An arginine on one of the target's helices was the most distinctive residue of this site, offering a long stem to lean on and a charged tip to hydrogen-bond with. The target was a leucine-rich repeat domain-containing protein from an unclassified Mameliella, possibly a single domain of it, and the binder was an antibody Fv. No structure or binding outcome here was measured; all come from computational prediction.

Target sequence: MEDEERLQELWLDGTAVTDLSPLARCRGLRQLSIRRTGVTDLSPLKGLPKLAVLDLTGSQVQDLRPILGLPALCEGEGEVGISFEDTPAALRDRALARIAETEDPEVRASDLVDHLTGGARLTGWRGDA

Starting binder: VH: EVQLVESGPGLVKPSETLSLTCTVSRFLDDYDYLTWIRQPPGKGLEWIGGIFVVGPTLYSSWAKSRVTISVDTSKNQFSLKLSSVTAADTAVYYCARGNLNTPPGPFGFDLWGQGTLVTVSS VL: DIQMTQSPSSLSASVGDRVTITCQSIKSIRDNRLGWYQQKPGKAPKLLIYEASNLQSGVPSRFSGSGSGTDFTLTISSLQPEDFATYYCAGYDYSSRQLTFGQGTKVEIK

HC and LC mark the binder's heavy and light chains, each numbered sequentially. At the start, that arginine, target Arg65, met HC Tyr31 and HC Asn101. The HC CDR2 loop lay across target Leu68, Glu75 and Thr117, while salt bridges joined HC Asp30 to target Lys46 and LC Arg97 to target Asp114. Each variant was built on the baseline, the best design up to that point.

## HC Leu100 and LC Glu51

The first variant combined HC Leu100→Phe with LC Glu51→Leu. The leucine, in CDR3, rested against target Thr117, and the glutamate grazed target Ala120. The predicted verdict on binding was unfavorable, and the starting design remained the baseline. No reliable pose emerged. A rigid ring may have fitted poorly in the leucine's place, or the lost charge may have mattered, but the two effects could not be separated.

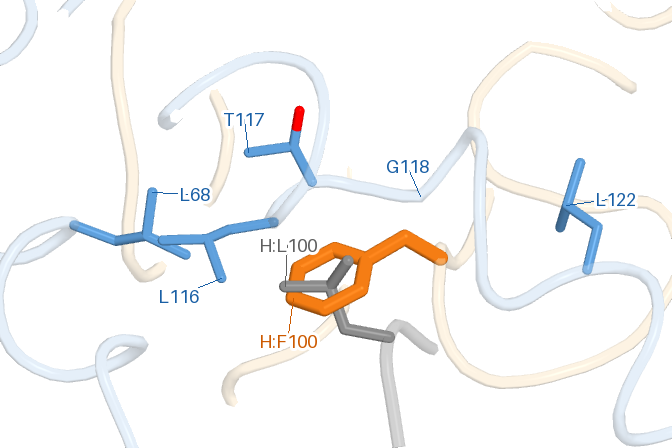
HC Leu100→Phe near target Leu68, Leu116 and Thr117, with the old side chain in gray, the new one in orange and target residues in blue. These views use one predicted model apiece and draw its polar contacts as dashes; the description keeps to bonds found in a majority of the models.

## HC Asn101 and Pro106

HC Asn101→Asp was paired with HC Pro106→Thr. The asparagine hydrogen-bonded to target Arg65, and the proline lay against target Gly118 and Gly119. With both applied, binding was predicted to strengthen, and this variant became the baseline.

HC Asp101 formed salt bridges with target Arg65 and Arg126, and HC Thr106 hydrogen-bonded to the backbone of target Thr117. HC Leu100 traded its contact with that threonine for a backbone hydrogen bond to target Ala120. A carboxylate is nearly the size of an amide and complements arginine's charge, which made it a plausible contributor, although neither mutation was tested alone.

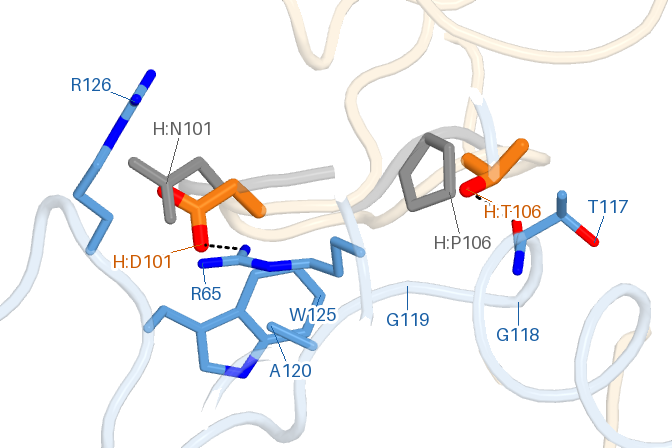
HC Asn101→Asp and HC Pro106→Thr with target Arg65, Thr117 and Arg126.

## HC Gly105 and LC Arg33

Next came HC Gly105→Thr with LC Arg33→His. The glycine had no persistent target contact, whereas the arginine lay against target Gly118 and hydrogen-bonded to its backbone. Set against the baseline, the variant was a far weaker predicted binder and could not be placed with confidence. Histidine may have been too short to reach that backbone, and a branched threonine may have disfavored a loop shape that glycine allowed.

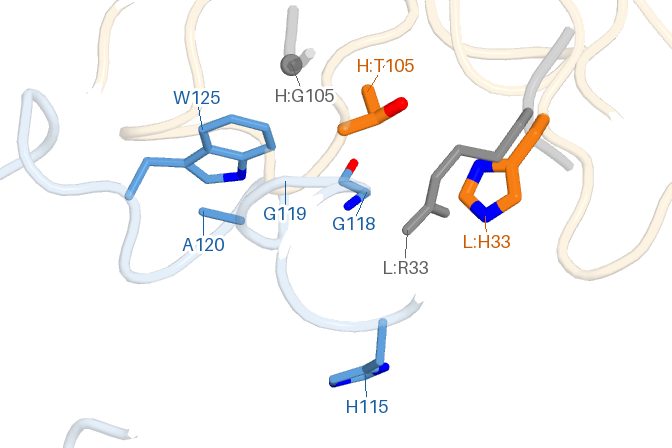
LC Arg33→His and HC Gly105→Thr, superposed on the baseline near target Gly118, Gly119 and Ala120.

## HC Leu100

HC Leu100→Lys was made alone. In this baseline the leucine touched target Arg65, and its backbone bonded to that of target Ala120. The mutant looked like a large step backward in predicted binding, with no dependable pose. Lysine could in principle have kept the backbone bond, so the side chain was the likely problem: it put a positive charge beside an arginine, where a nonpolar group had been.

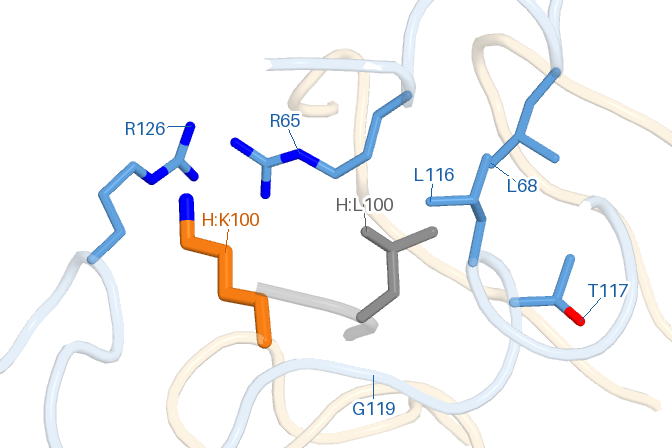
HC Leu100→Lys, superposed on the baseline near target Arg65, Leu68 and Thr117.

## HC Asp101 and LC Tyr50

HC Asp101→Trp was joined by LC Tyr50→Val. The aspartate paired with target Arg65 and Arg126, while the tyrosine, a framework residue, made no lasting target contact. The variant was expected to bind far more weakly than the baseline, and its placement was uncertain. Tryptophan can stack on arginine, but it cannot form a salt bridge and needs much more room. Shrinking the tyrosine may also have removed support for nearby loops.

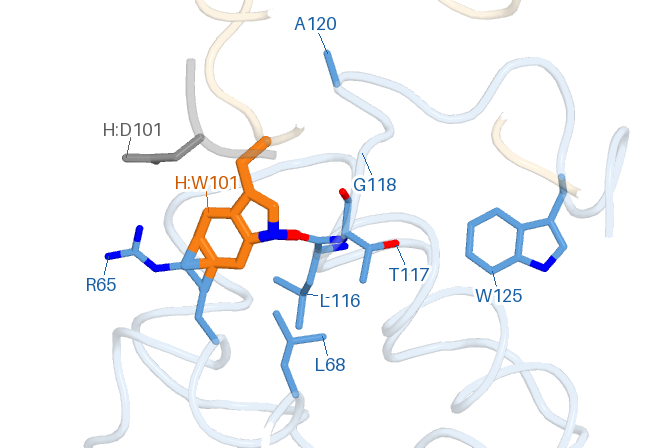
HC Asp101→Trp near target Arg65, Leu68 and Trp125.

## HC Tyr31 and Gly105

This variant carried HC Tyr31→Arg and HC Gly105→Asp. The tyrosine leaned on target Arg65, and the glycine had no regular partner on the target. Predicted binding deteriorated sharply, and no trustworthy pose was found. The new arginine may have been repelled by target Arg65. Both replacements of HC Gly105 had also accompanied large losses, consistent with a need for glycine there, though each came with another mutation.

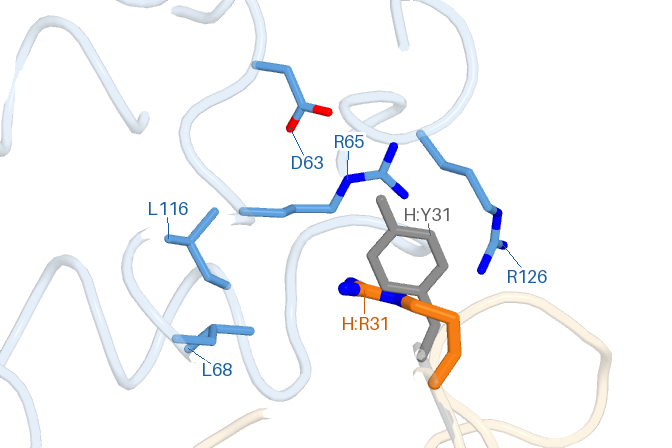
HC Tyr31→Arg near target Asp63, Arg65 and Arg126.

## HC Pro56

HC Pro56→Leu altered a CDR2 residue that sat against target Glu75 and Thr117. The computed verdict was favorable, and the mutation was carried into a new baseline.

The leucine nestled against target Leu68, Cys74 and Glu75, and its backbone hydrogen-bonded to that of Leu68. HC Gly55 lost its own bond to that residue, and HC Thr57 lost its bond to target Glu75. Meanwhile HC Val54 settled against target Leu68, HC Leu100 regained target Thr117, and HC Tyr31 hydrogen-bonded to target Asp63. Leucine probably helped both by covering a nonpolar patch and by supplying the backbone NH that proline lacks.

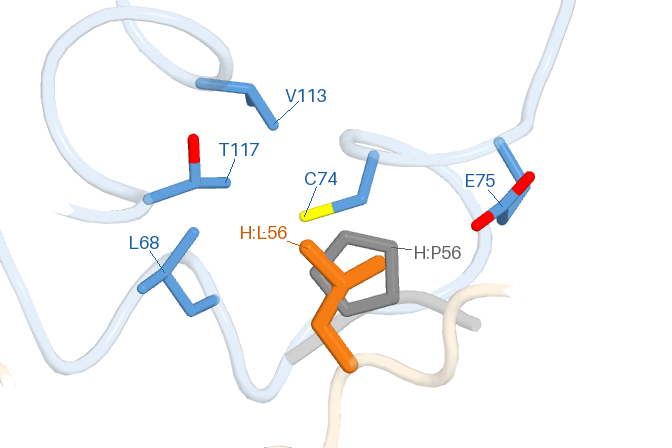
HC Pro56→Leu with target Leu68, Cys74 and Glu75.

## HC Phe52 and Thr57

HC Phe52→Lys came with HC Thr57→Tyr. The phenylalanine pressed against target Thr117, and the threonine only brushed target Glu75. With these mutations, binding was predicted to weaken greatly.

The antibody adopted a different pose, in which the lysine formed salt bridges with target Asp111 and Asp114 and the tyrosine skimmed target Arg121. Exposed ion pairs compete with water, and these apparently did not make up for the original fit.

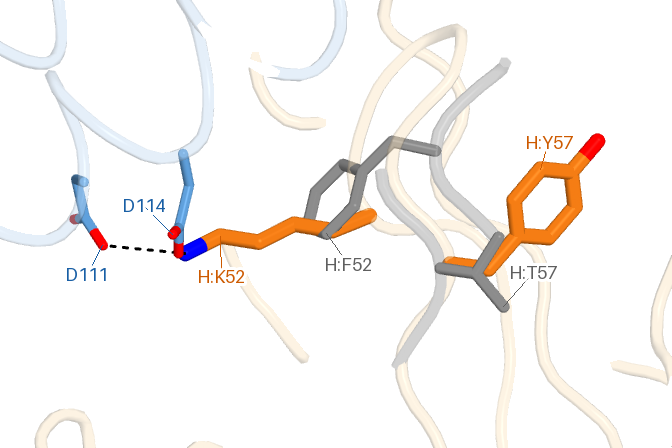
HC Phe52→Lys and HC Thr57→Tyr in an overlay of both designs, with target Asp111 and Asp114.

## HC Phe52 and Thr102

HC Phe52→Gln was combined with HC Thr102→Val, replacing the ring against target Thr117 and a CDR3 residue with no stable target contact. Compared with the baseline, this was a much weaker predicted binder, lacking a credible pose. Glutamine is uncharged, so the trouble may have been loss of the broad nonpolar face, although the valine could have contributed.

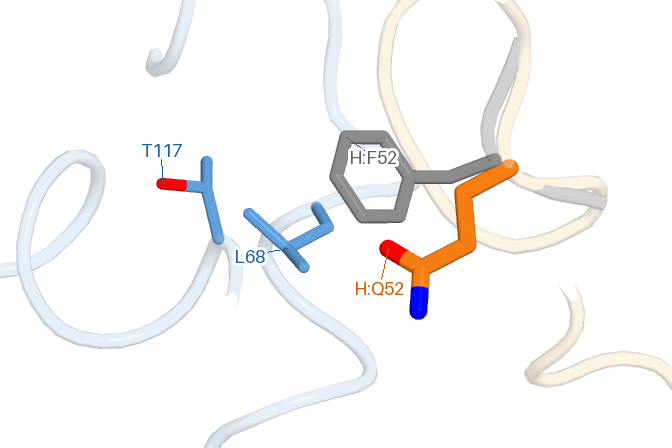
HC Phe52→Gln, superposed on the baseline near target Leu68 and Thr117.

## HC Asn99 and Thr106

HC Asn99→Ser was paired with HC Thr106→Pro, a return to the starting residue. The asparagine did not consistently touch the target, while the threonine contacted target Thr117 and hydrogen-bonded to its backbone. The variant looked like an improvement in predicted binding and became the baseline.

The serine made no lasting contact either, the proline lightly touched target Thr117, Gly118 and Gly119, and HC Tyr31 lost its bond to target Asp63. These contacts did not explain the gain, which may have come from the shape of CDR3. The threonine's hydrogen bond was evidently dispensable in this setting.

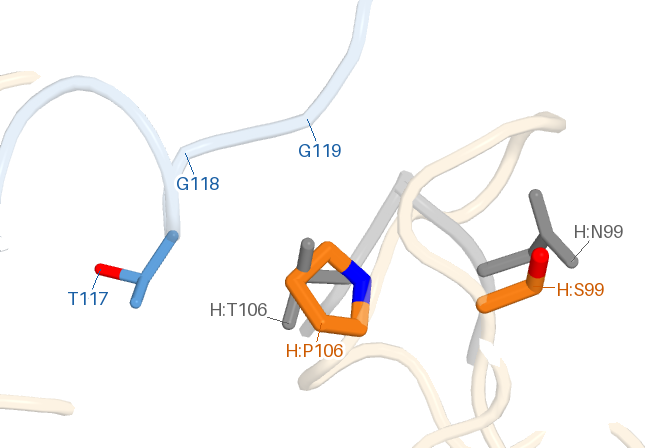
HC Thr106→Pro and HC Asn99→Ser with target Thr117, Gly118 and Gly119.

## HC Val54 and Pro103

HC Val54→Ser accompanied HC Pro103→Trp. The valine lay against target Lys46 and Leu68, and the proline by now had no steady partner. The expectation was for much weaker binding than the baseline.

The serine only grazed the valine's former neighbors, and HC Leu56 lost target Cys74. The tryptophan reached target Ala120 and Arg121, LC Arg30 and LC Arg33 formed salt bridges with target Asp114, and HC Tyr31 regained target Asp63. Looser nonpolar contact in CDR2, or a CDR3 reshaped without its proline, may have outweighed these additions.

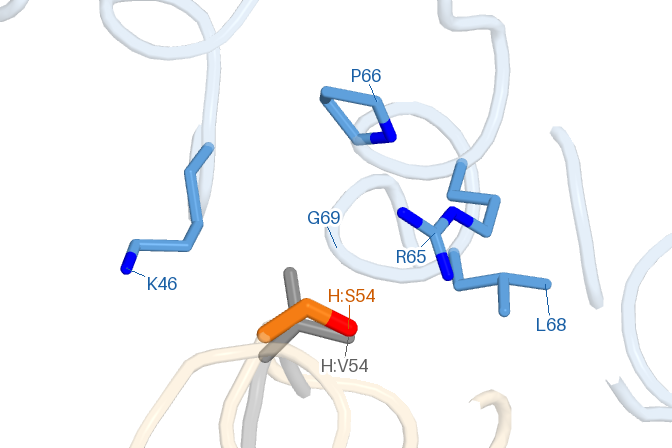
HC Val54→Ser with target Lys46, Arg65 and Leu68.

## HC Leu56

HC Leu56→Trp enlarged the residue that touched target Leu68 and Cys74 and shared a backbone hydrogen bond with the former. Modelled binding fell steeply.

In an altered pose, the tryptophan hydrogen-bonded to the backbone of target Leu68 and spread over target Pro71, Cys74, Glu75, Leu122, Thr123 and Trp125. The ring was probably too large for the leucine's place and gained its broad contact at the expense of the rest of the interface.

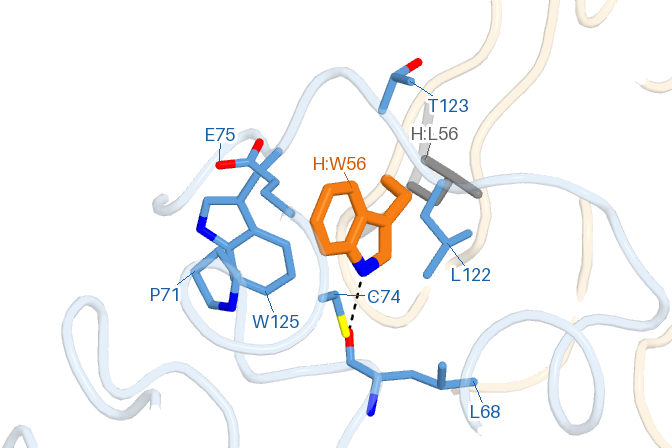
HC Leu56→Trp in an overlay of both designs, with target Leu68, Cys74, Leu122 and Trp125.

## HC Asp30 and Pro104

HC Asp30→His was made with HC Pro104→Ala. The aspartate formed a salt bridge with target Lys46, and the proline had no sustained target contact. The predicted verdict was unfavorable.

The histidine still touched the lysine and hydrogen-bonded to it, while the alanine found no partner. Exchanging an ion pair for a neutral hydrogen bond was a plausible cost, as was added flexibility in CDR3.

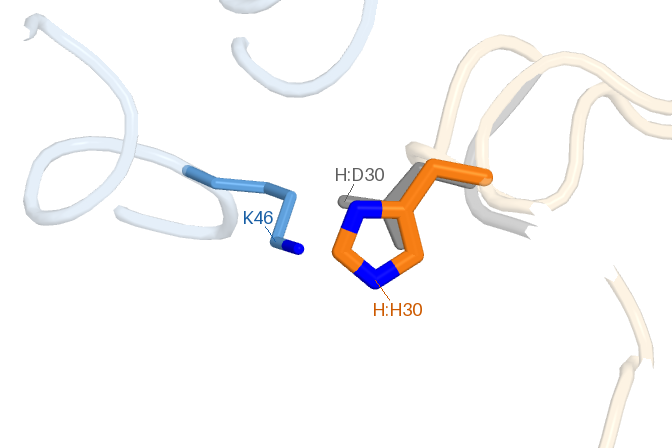
HC Asp30→His with target Lys46.

## HC Leu56 and its polarity

HC Leu56→Asp placed a charge where leucine had met target Leu68 and Cys74. Binding was predicted to weaken markedly, and no pose could be assigned with confidence. Aspartate retains a backbone NH, so that feature alone was not enough. Its carboxylate was probably ill suited to a nonpolar patch bordered by the acidic target Glu75.

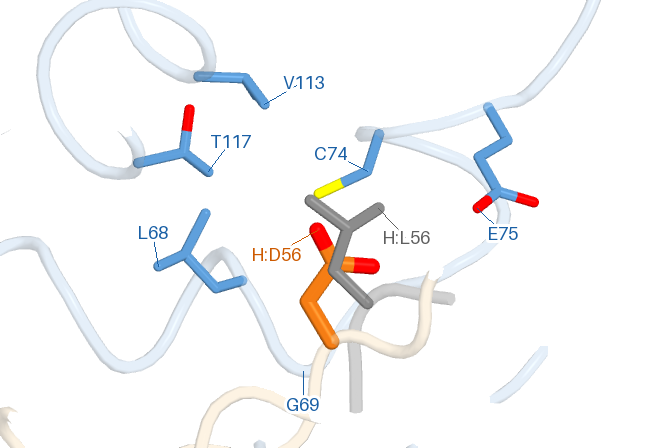
HC Leu56→Asp near target Leu68, Cys74 and Glu75.

## HC Phe52

HC Phe52→Ser, made alone, replaced the ring that rested on target Thr117. Against the baseline, the variant was a far weaker predicted binder. The pose changed, and the serine held no persistent target contact. This isolated loss, in line with the lysine and glutamine variants, suggested that a large nonpolar side chain here helped seat the antibody.

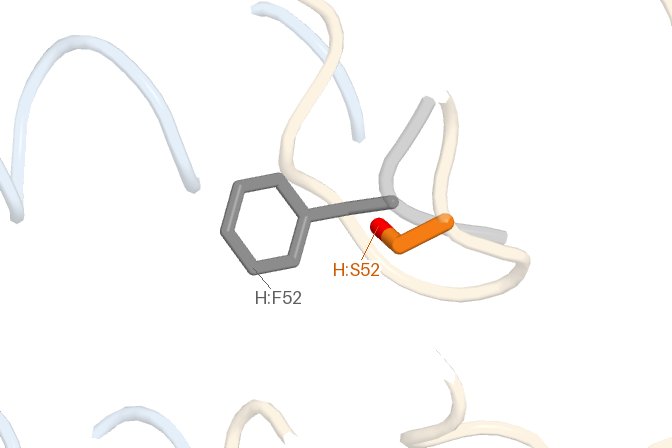
HC Phe52→Ser in an overlay of both designs, with no target residue close enough to be drawn.

## The resulting design

The best design overall carried HC Pro56→Leu, HC Asn99→Ser and HC Asn101→Asp, with HC Pro106 restored. It was predicted to bind far better than the starting antibody, through a confidently modelled interface.

Final binder: VH: EVQLVESGPGLVKPSETLSLTCTVSRFLDDYDYLTWIRQPPGKGLEWIGGIFVVGLTLYSSWAKSRVTISVDTSKNQFSLKLSSVTAADTAVYYCARGSLDTPPGPFGFDLWGQGTLVTVSS VL: DIQMTQSPSSLSASVGDRVTITCQSIKSIRDNRLGWYQQKPGKAPKLLIYEASNLQSGVPSRFSGSGSGTDFTLTISSLQPEDFATYYCAGYDYSSRQLTFGQGTKVEIK

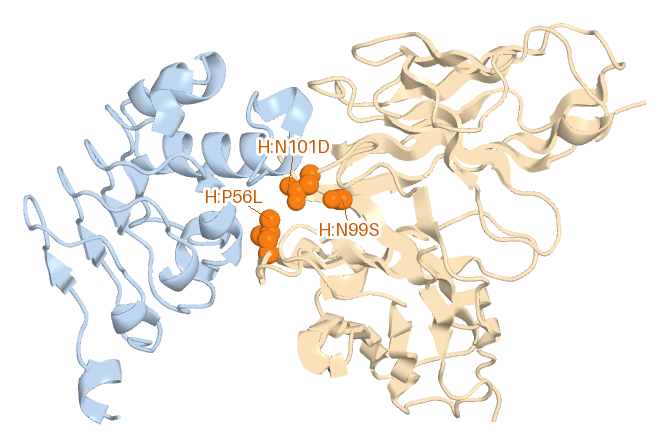
The whole final complex, with the target in pale blue, the binder in pale orange and side chains that differ from the start as orange spheres.

The predictions favored a nonpolar center over target Leu68, Cys74 and Thr117, built from HC Phe52, Val54, Leu56 and Leu100. The evidence was clearest for a large nonpolar ring at HC 52, a medium aliphatic residue at HC 56 and an uncharged one at HC 100, with the latter two also bonding to the target through their backbones.

Around that center they favored acidic side chains facing the target's basic ones: HC Asp30 at target Lys46, and HC Asp101 at target Arg65, flanked by HC Tyr31. The light chain completed the rim, with LC Glu51 paired to target Arg121, LC Asp31 against target Leu122, LC Arg33 and Tyr94 at target Asp114, and LC Arg97 bonded to the backbone of target Cys74. These preferences were less certain, since none was tested in isolation.

The predictions argued against polar or charged residues in the center, positive charge near target Arg65, and oversized rings in place of the leucines. More tentatively, they favored keeping the glycine and prolines at HC 103 to 106. New contacts did not by themselves signal better predicted binding, particularly when the antibody shifted to make them.